# Changing a minibinder against a Novosphingobium host attachment protein

The target is a host attachment protein from an unclassified Novosphingobium, or possibly one domain of it: MIVPNGTLIMVVDGARSALFRNTGPALAPELALIESADEPSPSTSALGTDRPGRRFESTGSSRGAYEGPDYHQQQENRFAREAAAQLNRIATDGTHKLILVADPTVLGTMRPHIATATHHLLICEIAKDYAGRPAREVAEMLRRHED

The starting design is a 94-residue minibinder: SLAKLEKKYKGKTFEEIADEAEKEADEINAGGKQPKLSEEERKKLRKEARKLARKLAKQPGITPGEAFVIILEFLAEAQNPELSKRVREKVAAQ

Predicted starting complex, target first:
């Protein structure tokens, strides 16, 4: 695809985001990393108060803090909503085209939270998981992308 | 600014915008010291610029002003480094 100079590209998964800007020509994008964010992993900690439901495992009677699948999904949903809020804040300037790159699940969670004004700036939504990829790989994907 | 370009090219086809971009590139190049393209090279480049214009017309979200800038940068890059630099400077001043 063609990526106008100055276009902002947000790459998101359930735990990471990165914001790039195309500083190069539209036909040969060169992406500069502007900022990134990671959600801390709670894999080794007990969050005590964040239990998504009542359960008692049939194979054990010991009790402790429990991190269920619903807890991780809630964190991913919260991160996706925060990423959408960040995208809306970026769009308040109104002078840049936007591209959103995220896996289909994250896109689905983000869409209801993307403002109408932000949608006007979005030239593409790409349903691919490129979070954590270097700028060069994201740029090459954009160059080859066809809608 | 891009707003001025949008007003100037409103209602024009992207192929018409490619013709305007060629005129602008020629005007900028006239102030330079680099040799001009041969007539055959110019004809080939015009054909490529029109092909780019048709590709831009198929991509959602590309505005007339953006199409002008993209085609102008393409034309400059295809000719010489001095012209490419001057075009980028002029575009950046918008």
């Amino acid at each position: 695809m063609i990526v106008p100079n100055g276009t902002l590209i947000m790459v998101v998964d359930g735990a990471r985001s990165a914001l790039f800007r195309n500083t190069g020509p539209a036909l040969a994008p060169e992406l500069a990393l502007i900022e990134s964010a990671d959600e801390p992993s709670p894999s080794t900690s007990a969050l005590g108060t964040d239990r998504p439901g009542r359960r008692f495992e049939s194979t054990g009677s010991s009790r402790g803090a429990y991190e269920g699948p619903d807890y991780h999904q809630q964190q991913e949903n919260r991160f996706a909503r925060e990423a959408a809020a960040q995208l809306n804040r970026i769009a308040t300037d109104g002078t840049h085209k936007l591209i959103l790159v995220a896996d289909p699940t994250v896109l689905g969670t983000m869409r209801p939270h993307i403002a109408t004004a932000t949608h006007h700036l979005l030239i593409c939504e790409i349903a691919k998981d490129y979070a954590g990829r270097p700028a060069r790989e994201v740029a090459e994907m954009l160059r080859r992308h066809e809608d | 600014s891009l707003a001025k370009l949008e007003k100037k090219y409103k209602g024009k086809t992207f192929e018409e915008i490619a013709d305007e971009a060629e005129k602008e590139a020629d005007e900028i190049n006239a102030g330079g010291k680099q040799p001009k393209l041969s007539e055959e090279e110019r004809k080939k480049l015009r054909k490529e610029a029109r092909k780019l214009a048709r590709k831009l017309a198929k991509q959602p979200g590309i505005t007339p002003g953006e199409a002008f800038v993209i085609i102008l940068e393409f034309l400059a890059e295809a000719q010489n480094p001095e012209l490419s630099k001057r075009v980028r400077e002029k575009v950046a001043a918008q």

The site consists mostly of target loops. Binder Lys55, Leu56, Gln59 and Ile70 gather around target Ile2, while binder Leu52 and Phe74 rest against target Leu27. Binder Ile62 meets target Pro4, and the backbone of binder Gly61 hydrogen-bonds to target Lys97. All structures and binding effects here come from computer models, not measurements.

## Round 1: p.Gln59Leu + p.Pro60Val + p.Ile70Tyr

Problem: Do these changes make a stronger binder, a weaker binder, or no difference?

Solution: A far weaker binder is predicted, so the start remains the running best. Binder Gln59 originally hydrogen-bonds to the backbone of target Ile2, Pro60 grazes target Ile123, and Ile70 lies against target Ile2 and Ala26. The variant cannot be placed reliably. Leucine cannot make that hydrogen bond and tyrosine may crowd the interface, but no single change can be blamed.

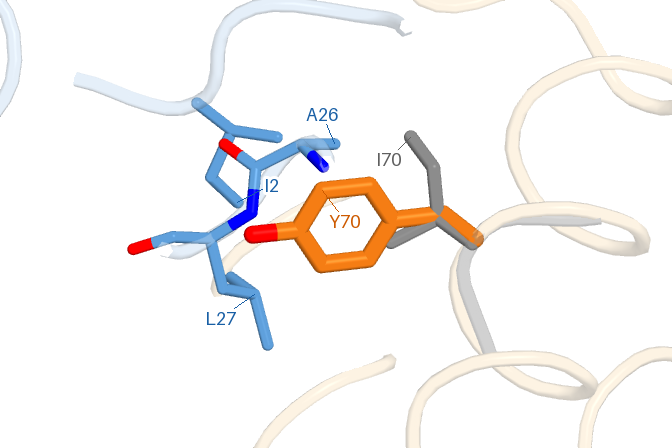
Binder p.Ile70Tyr is overlaid on the earlier pose, with the old side chain gray, the new one orange, and target Ile2, Ala26 and Leu27 blue. Throughout, dashed lines are the polar contacts of just the one model drawn; some don't hold up in repeat predictions, and the text doesn't count them.

## Round 2: p.Ala93Gln

Problem: Does the design bind better with p.Ala93Gln?

Solution: No, predicted binding is about the same, and the change is dropped. Neither residue at this position in the binder's tail keeps steady contact with the target.

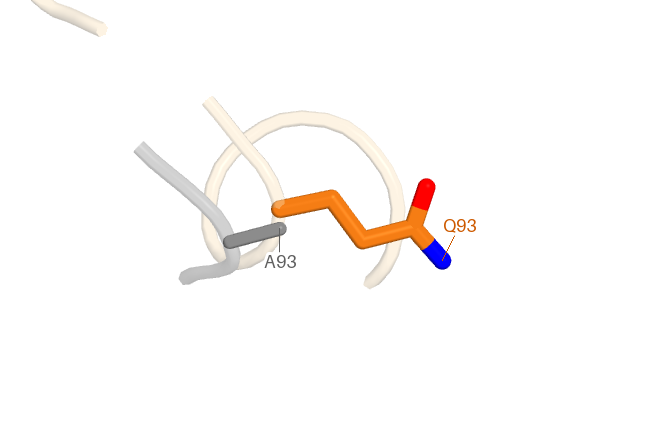
Binder p.Ala93Gln appears with no target residue close enough to draw.

## Round 3: p.Gly61Trp

Problem: Does binding rise after p.Gly61Trp?

Solution: Yes, predicted binding rises sharply, making this the running best. Tryptophan keeps the binder loop's backbone hydrogen bond to target Lys97 and adds packing against target Lys97 and Ile123. Its broad ring probably covers nonpolar surface that glycine leaves exposed. Elsewhere, binder Ile70 reaches target Leu27, and binder Gln59 loses its hydrogen bond.

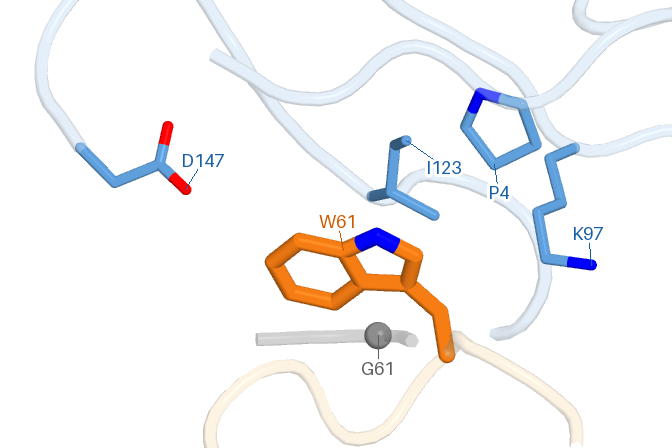
Binder p.Gly61Trp is shown with target Pro4, Lys97, Ile123 and Asp147.

## Round 4: p.Val91Tyr

Problem: Which bin fits p.Val91Tyr: stronger, weaker or unchanged?

Solution: Weaker, by prediction, so valine stays. Neither side chain at this position in binder helix 5 steadily touches the target. Binder Arg88 gains contact with target Asn5 and Gly24, but Trp61 stops packing against target Lys97 and Ile70 leaves target Leu27, suggesting an indirect cost.

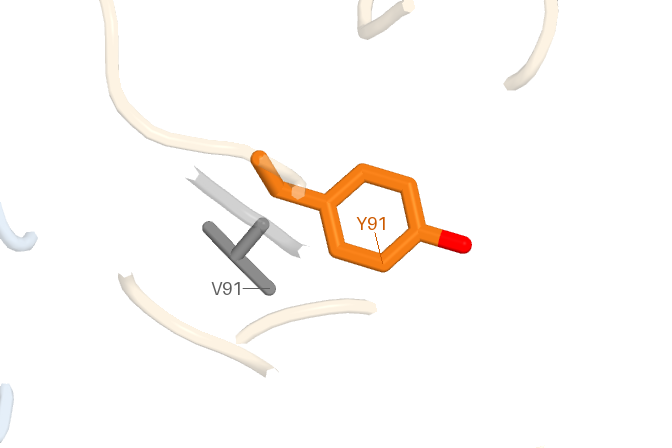
Binder p.Val91Tyr is shown with the old binder overlaid on the new pose and no target residue near enough to draw.

## Round 5: p.Ile70Thr + p.Arg88Met

Problem: Does the design bind better with this pair?

Solution: No, it is predicted to bind worse, and the pair is dropped. In binder helix 4, Thr70 keeps target Ala26 but loses Leu27. In helix 5, Met88 touches target Gly24 where arginine touched Pro25. Binder Glu73 gains a hydrogen bond to the backbone of target Ala26, while Lys55 leaves target Ile2. This round alone cannot apportion the loss.

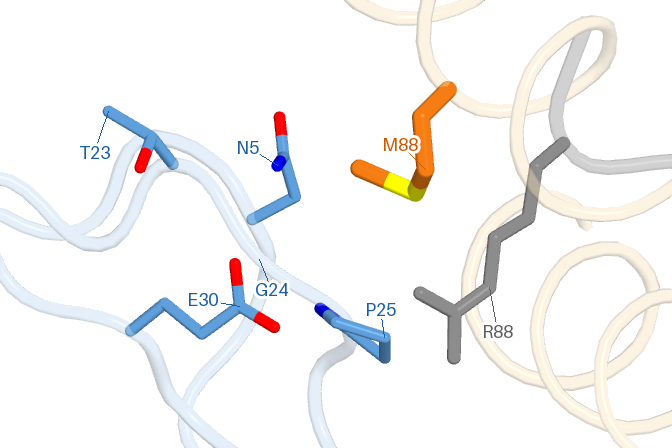
Binder p.Arg88Met is shown with target Asn5, Thr23, Gly24, Pro25 and Glu30.

## Round 6: p.Ala93Gln

Problem: With binder Trp61 in place, does binding rise after p.Ala93Gln?

Solution: No, computed binding stays flat, and alanine remains. Again, neither residue makes lasting contact with the target.

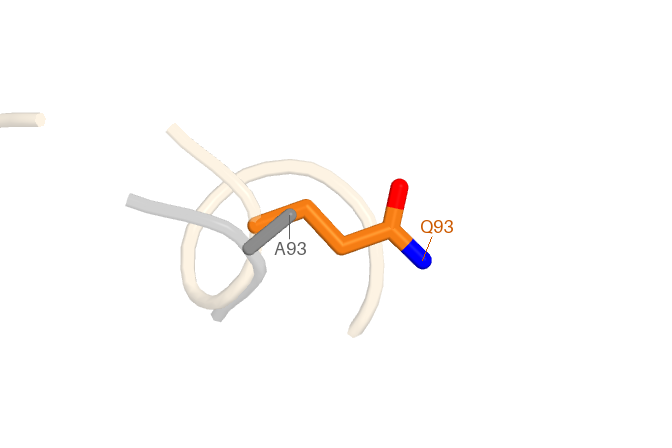
Binder p.Ala93Gln has no target residue within drawing distance.

## Round 7: p.Ile70Thr

Problem: Is the binder stronger, weaker or unchanged with p.Ile70Thr alone?

Solution: Essentially unchanged in the prediction, so isoleucine stays. The smaller, polar threonine holds target Ala26 but loses Leu27. New contacts may compensate: binder Glu73 hydrogen-bonds to the backbone of target Ala26, and Val91 meets target Asn5. This suggests that the loss in round 5 involves Met88, alone or in combination with Thr70.

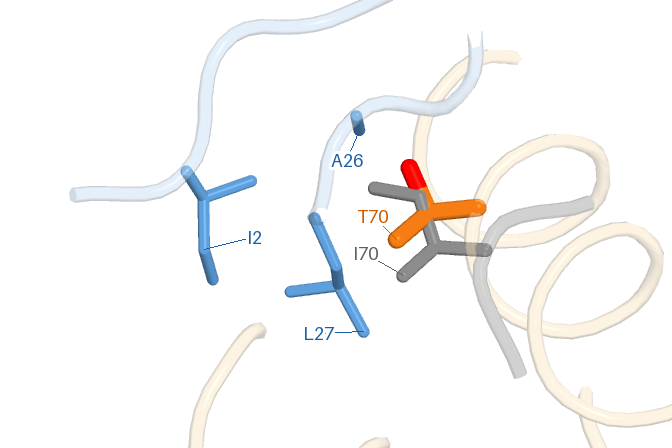
Binder p.Ile70Thr is shown with target Ile2, Ala26 and Leu27.

## Round 8: p.Phe74Tyr

Problem: Does the design bind better with p.Phe74Tyr?

Solution: No, modelled binding is about the same, and phenylalanine stays. Either ring on binder helix 4 rests against target Leu27, so the added hydroxyl seems to offer little. Binder Lys55 loses contact with target Ile2.

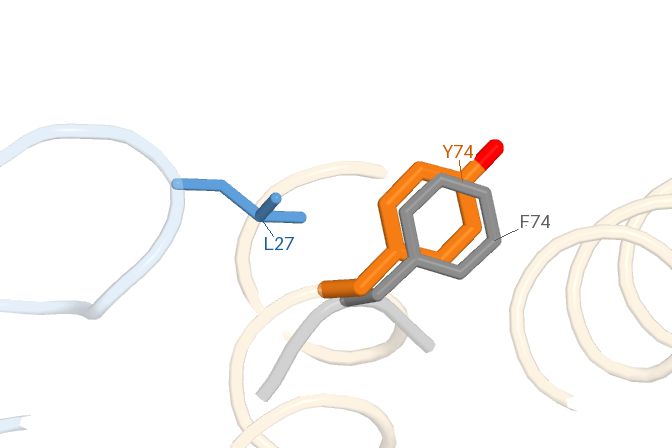
Binder p.Phe74Tyr is shown beside target Leu27.

## Round 9: p.Glu66Leu

Problem: Does binding rise after p.Glu66Leu?

Solution: No, predicted binding stays level, and the change is dropped. This position in binder helix 4 trades a salt bridge with target Lys97 for nonpolar contact with target Pro4. Binder Glu73 gains a hydrogen bond to target Ala26 and Arg88 meets target Gly24, while Lys55 leaves target Ile2 and Ile70 leaves target Leu27. The gains and losses may cancel.

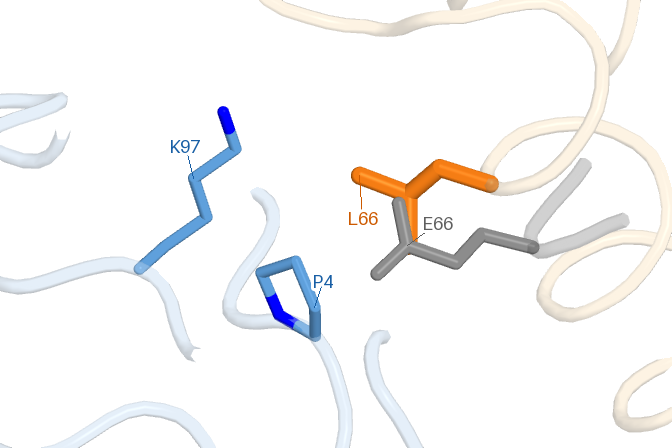
Binder p.Glu66Leu is shown with target Pro4 and Lys97.

## Round 10: p.Leu56Ile + p.Gln59Lys

Problem: Which bin fits this pair: stronger, weaker or unchanged?

Solution: Stronger, by prediction, and both changes join Trp61 in the running best. Binder Gln59 has no steady partner by now, whereas the positively charged Lys59 reaches from the loop to form a salt bridge with target Asp147. In binder helix 3, Ile56 only brushes target Ile2, which leucine packed against, but binder Ile62 picks up that contact. The salt bridge plausibly helps, although neither change is tested alone.

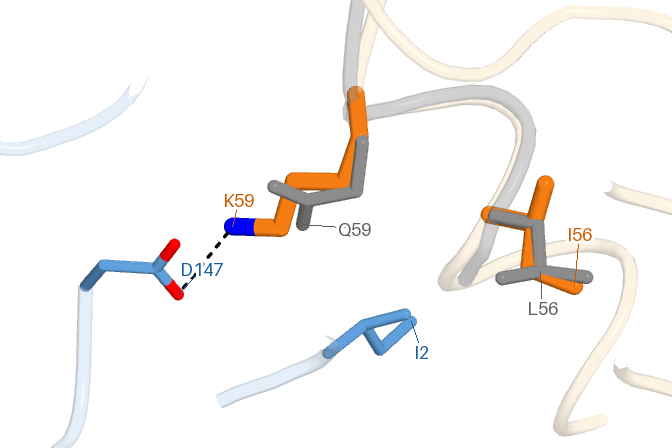
Binder p.Leu56Ile + p.Gln59Lys is shown with target Ile2 and Asp147.

## Round 11: p.Glu66Trp + p.Ile70Gln

Problem: Does the design bind better with these two changes?

Solution: No, predicted binding is far worse, and the running best stands. Beforehand, binder Glu66 touches target Pro4 and pairs with target Lys97, while Ile70 covers target Ala26 and Leu27. Afterwards, no trustworthy bound arrangement emerges. Leu66 and Thr70 are each tolerated in earlier rounds, so the larger replacements, or altering both positions together, may be the trouble.

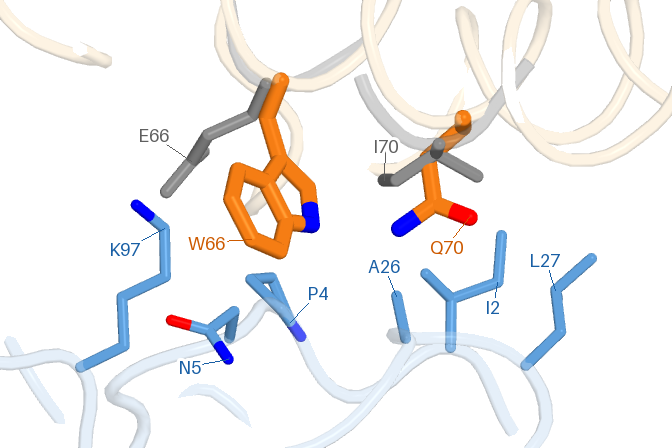
Binder p.Glu66Trp + p.Ile70Gln is overlaid on the earlier pose, with target Ile2, Pro4, Asn5, Ala26, Leu27 and Lys97.

## Round 12: p.Tyr9Leu + p.Trp61Gly + p.Glu66Lys

Problem: Does binding rise after these three changes?

Solution: No, computed binding falls steeply, and none is kept. The binder sits differently. Gly61 and Lys66 merely graze target His120, giving up the contacts that Trp61 and Glu66 make around target Pro4 and Lys97. Position 9, in binder helix 1, has no steady contact either way. Losing the ring and putting a positive charge near target Lys97 could both contribute.

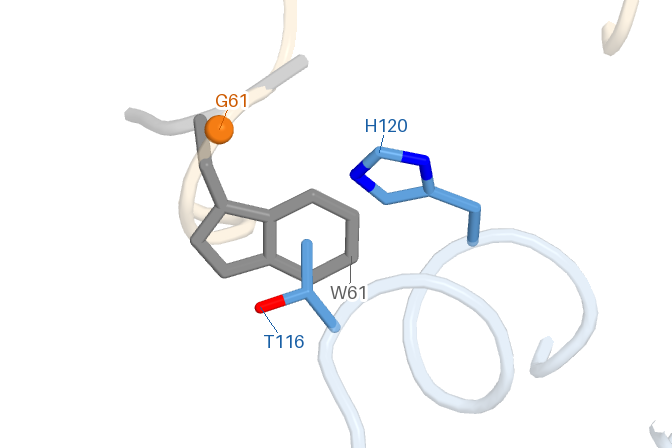
Binder p.Trp61Gly is shown with target Thr116 and His120, the old binder overlaid on the new pose.

## Round 13: p.Trp61Gly

Problem: Is the binder stronger, weaker or unchanged with p.Trp61Gly alone?

Solution: Far weaker in the prediction, so tryptophan stays. Glycine retains the backbone hydrogen bond to target Lys97 but loses the packing against target Ile2, Pro4, Lys97 and Ile123. Binder Ile70 replaces Ile62 against target Ile2, and Glu73 leaves target Pro25. Together with round 3, this suggests that the ring's packing matters greatly.

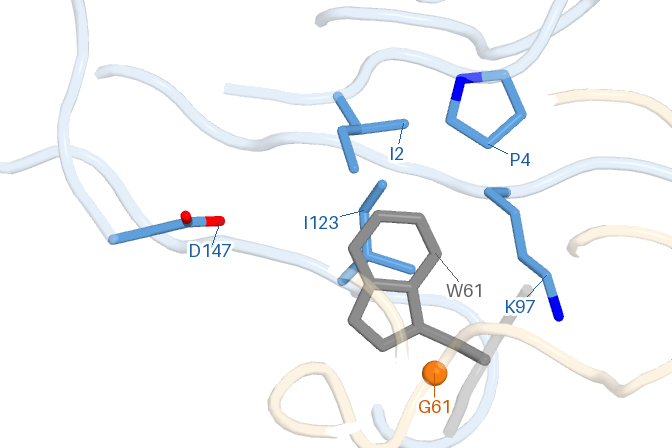
Binder p.Trp61Gly is shown with target Ile2, Pro4, Lys97, Ile123 and Asp147.

## Round 14: p.Phe74Tyr + p.Ala93Gln

Problem: Does the design bind better with these changes combined?

Solution: No, it is expected to bind about the same, and neither is kept. Binder Tyr74 meets target Leu27 as phenylalanine does, and position 93 still finds no steady partner.

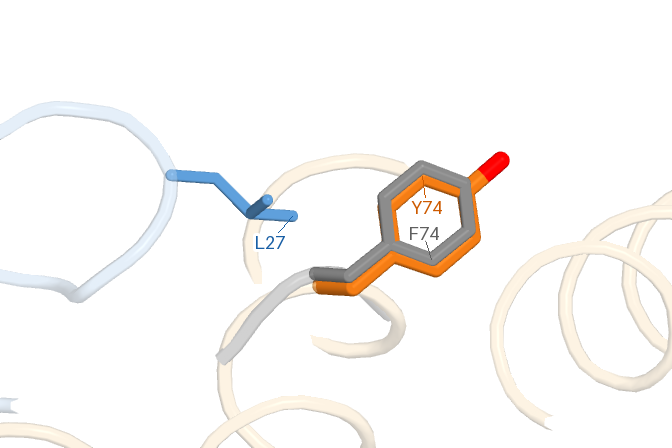
Binder p.Phe74Tyr is shown with target Leu27.

## Round 15: p.Arg88Met + p.Val91Tyr + p.Ala93Gln

Problem: Does binding rise after this trio?

Solution: Yes, predicted binding rises, and all three enter the running best. Binder Met88 gives up arginine's salt bridge with target Glu30 but lies against target Gly24 as well as Pro25. Binder Gln93 gains a backbone hydrogen bond to target Asn5, while position 91 still has no steady contact. Binder Ile70 also reaches target Ile2, and Glu73 hydrogen-bonds to the backbone of target Ala26.

In earlier predictions, Tyr91 alone hurts, Gln93 is neutral, and Met88 belongs to a losing pair. The gain therefore seems to depend on their combination, or on the presence of Ile56 and Lys59.

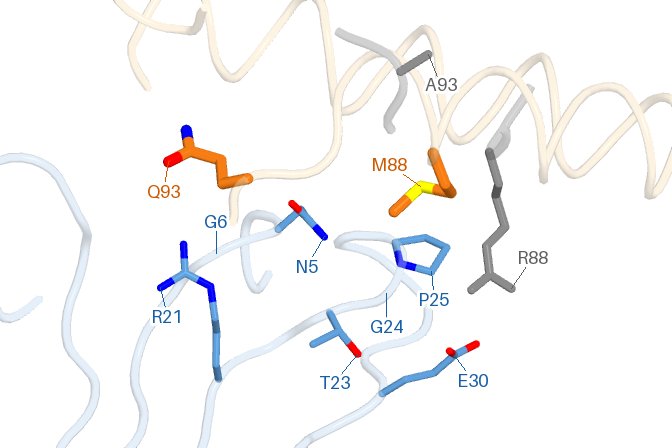
Binder p.Arg88Met + p.Ala93Gln is shown with target Asn5, Gly6, Arg21, Thr23, Gly24, Pro25 and Glu30.

## What the target wants from a binder

The overall best carries p.Leu56Ile + p.Gln59Lys + p.Gly61Trp + p.Arg88Met + p.Val91Tyr + p.Ala93Gln. It has a confidently modelled interface and is predicted to bind far better than the start.

Its sequence is: SLAKLEKKYKGKTFEEIADEAEKEADEINAGGKQPKLSEEERKKLRKEARKLARKIAKKPWITPGEAFVIILEFLAEAQNPELSKRVMEKYAQQ

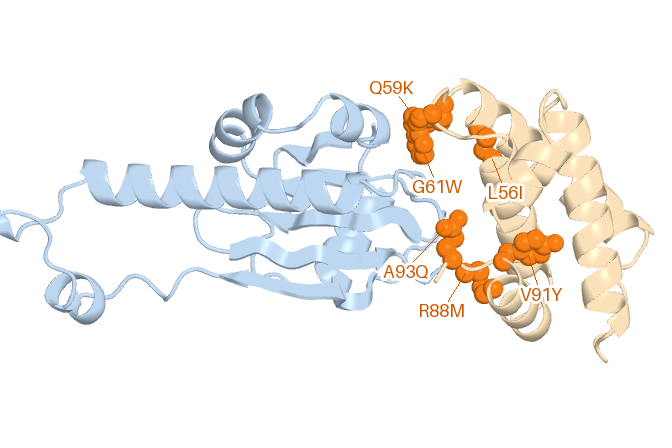
The whole final complex shows the target in pale blue and the binder in pale orange, with side chains that differ from the start as orange spheres.

The predictions most clearly favor tryptophan at binder position 61, its ring against target Pro4 and Ile123 and its backbone bonded to target Lys97. The favored design also places nonpolar binder Leu52, Ile62, Ile70 and Phe74 over target Ile2, Ala26 and Leu27. Around these, binder Lys59 and Glu66 complement the charges of target Asp147 and Lys97, and binder Glu73, Glu77 and Met88 line the target loop at Pro25. Support for Lys59, Met88 and Gln93 comes only from combined changes.

Binder Leu66, Thr70 and Tyr74 are each tolerated without predicted gain. The predictions disfavor glycine at 61, Tyr91 introduced alone, and the tested combinations that put tryptophan or lysine at 66, or tyrosine or glutamine at 70.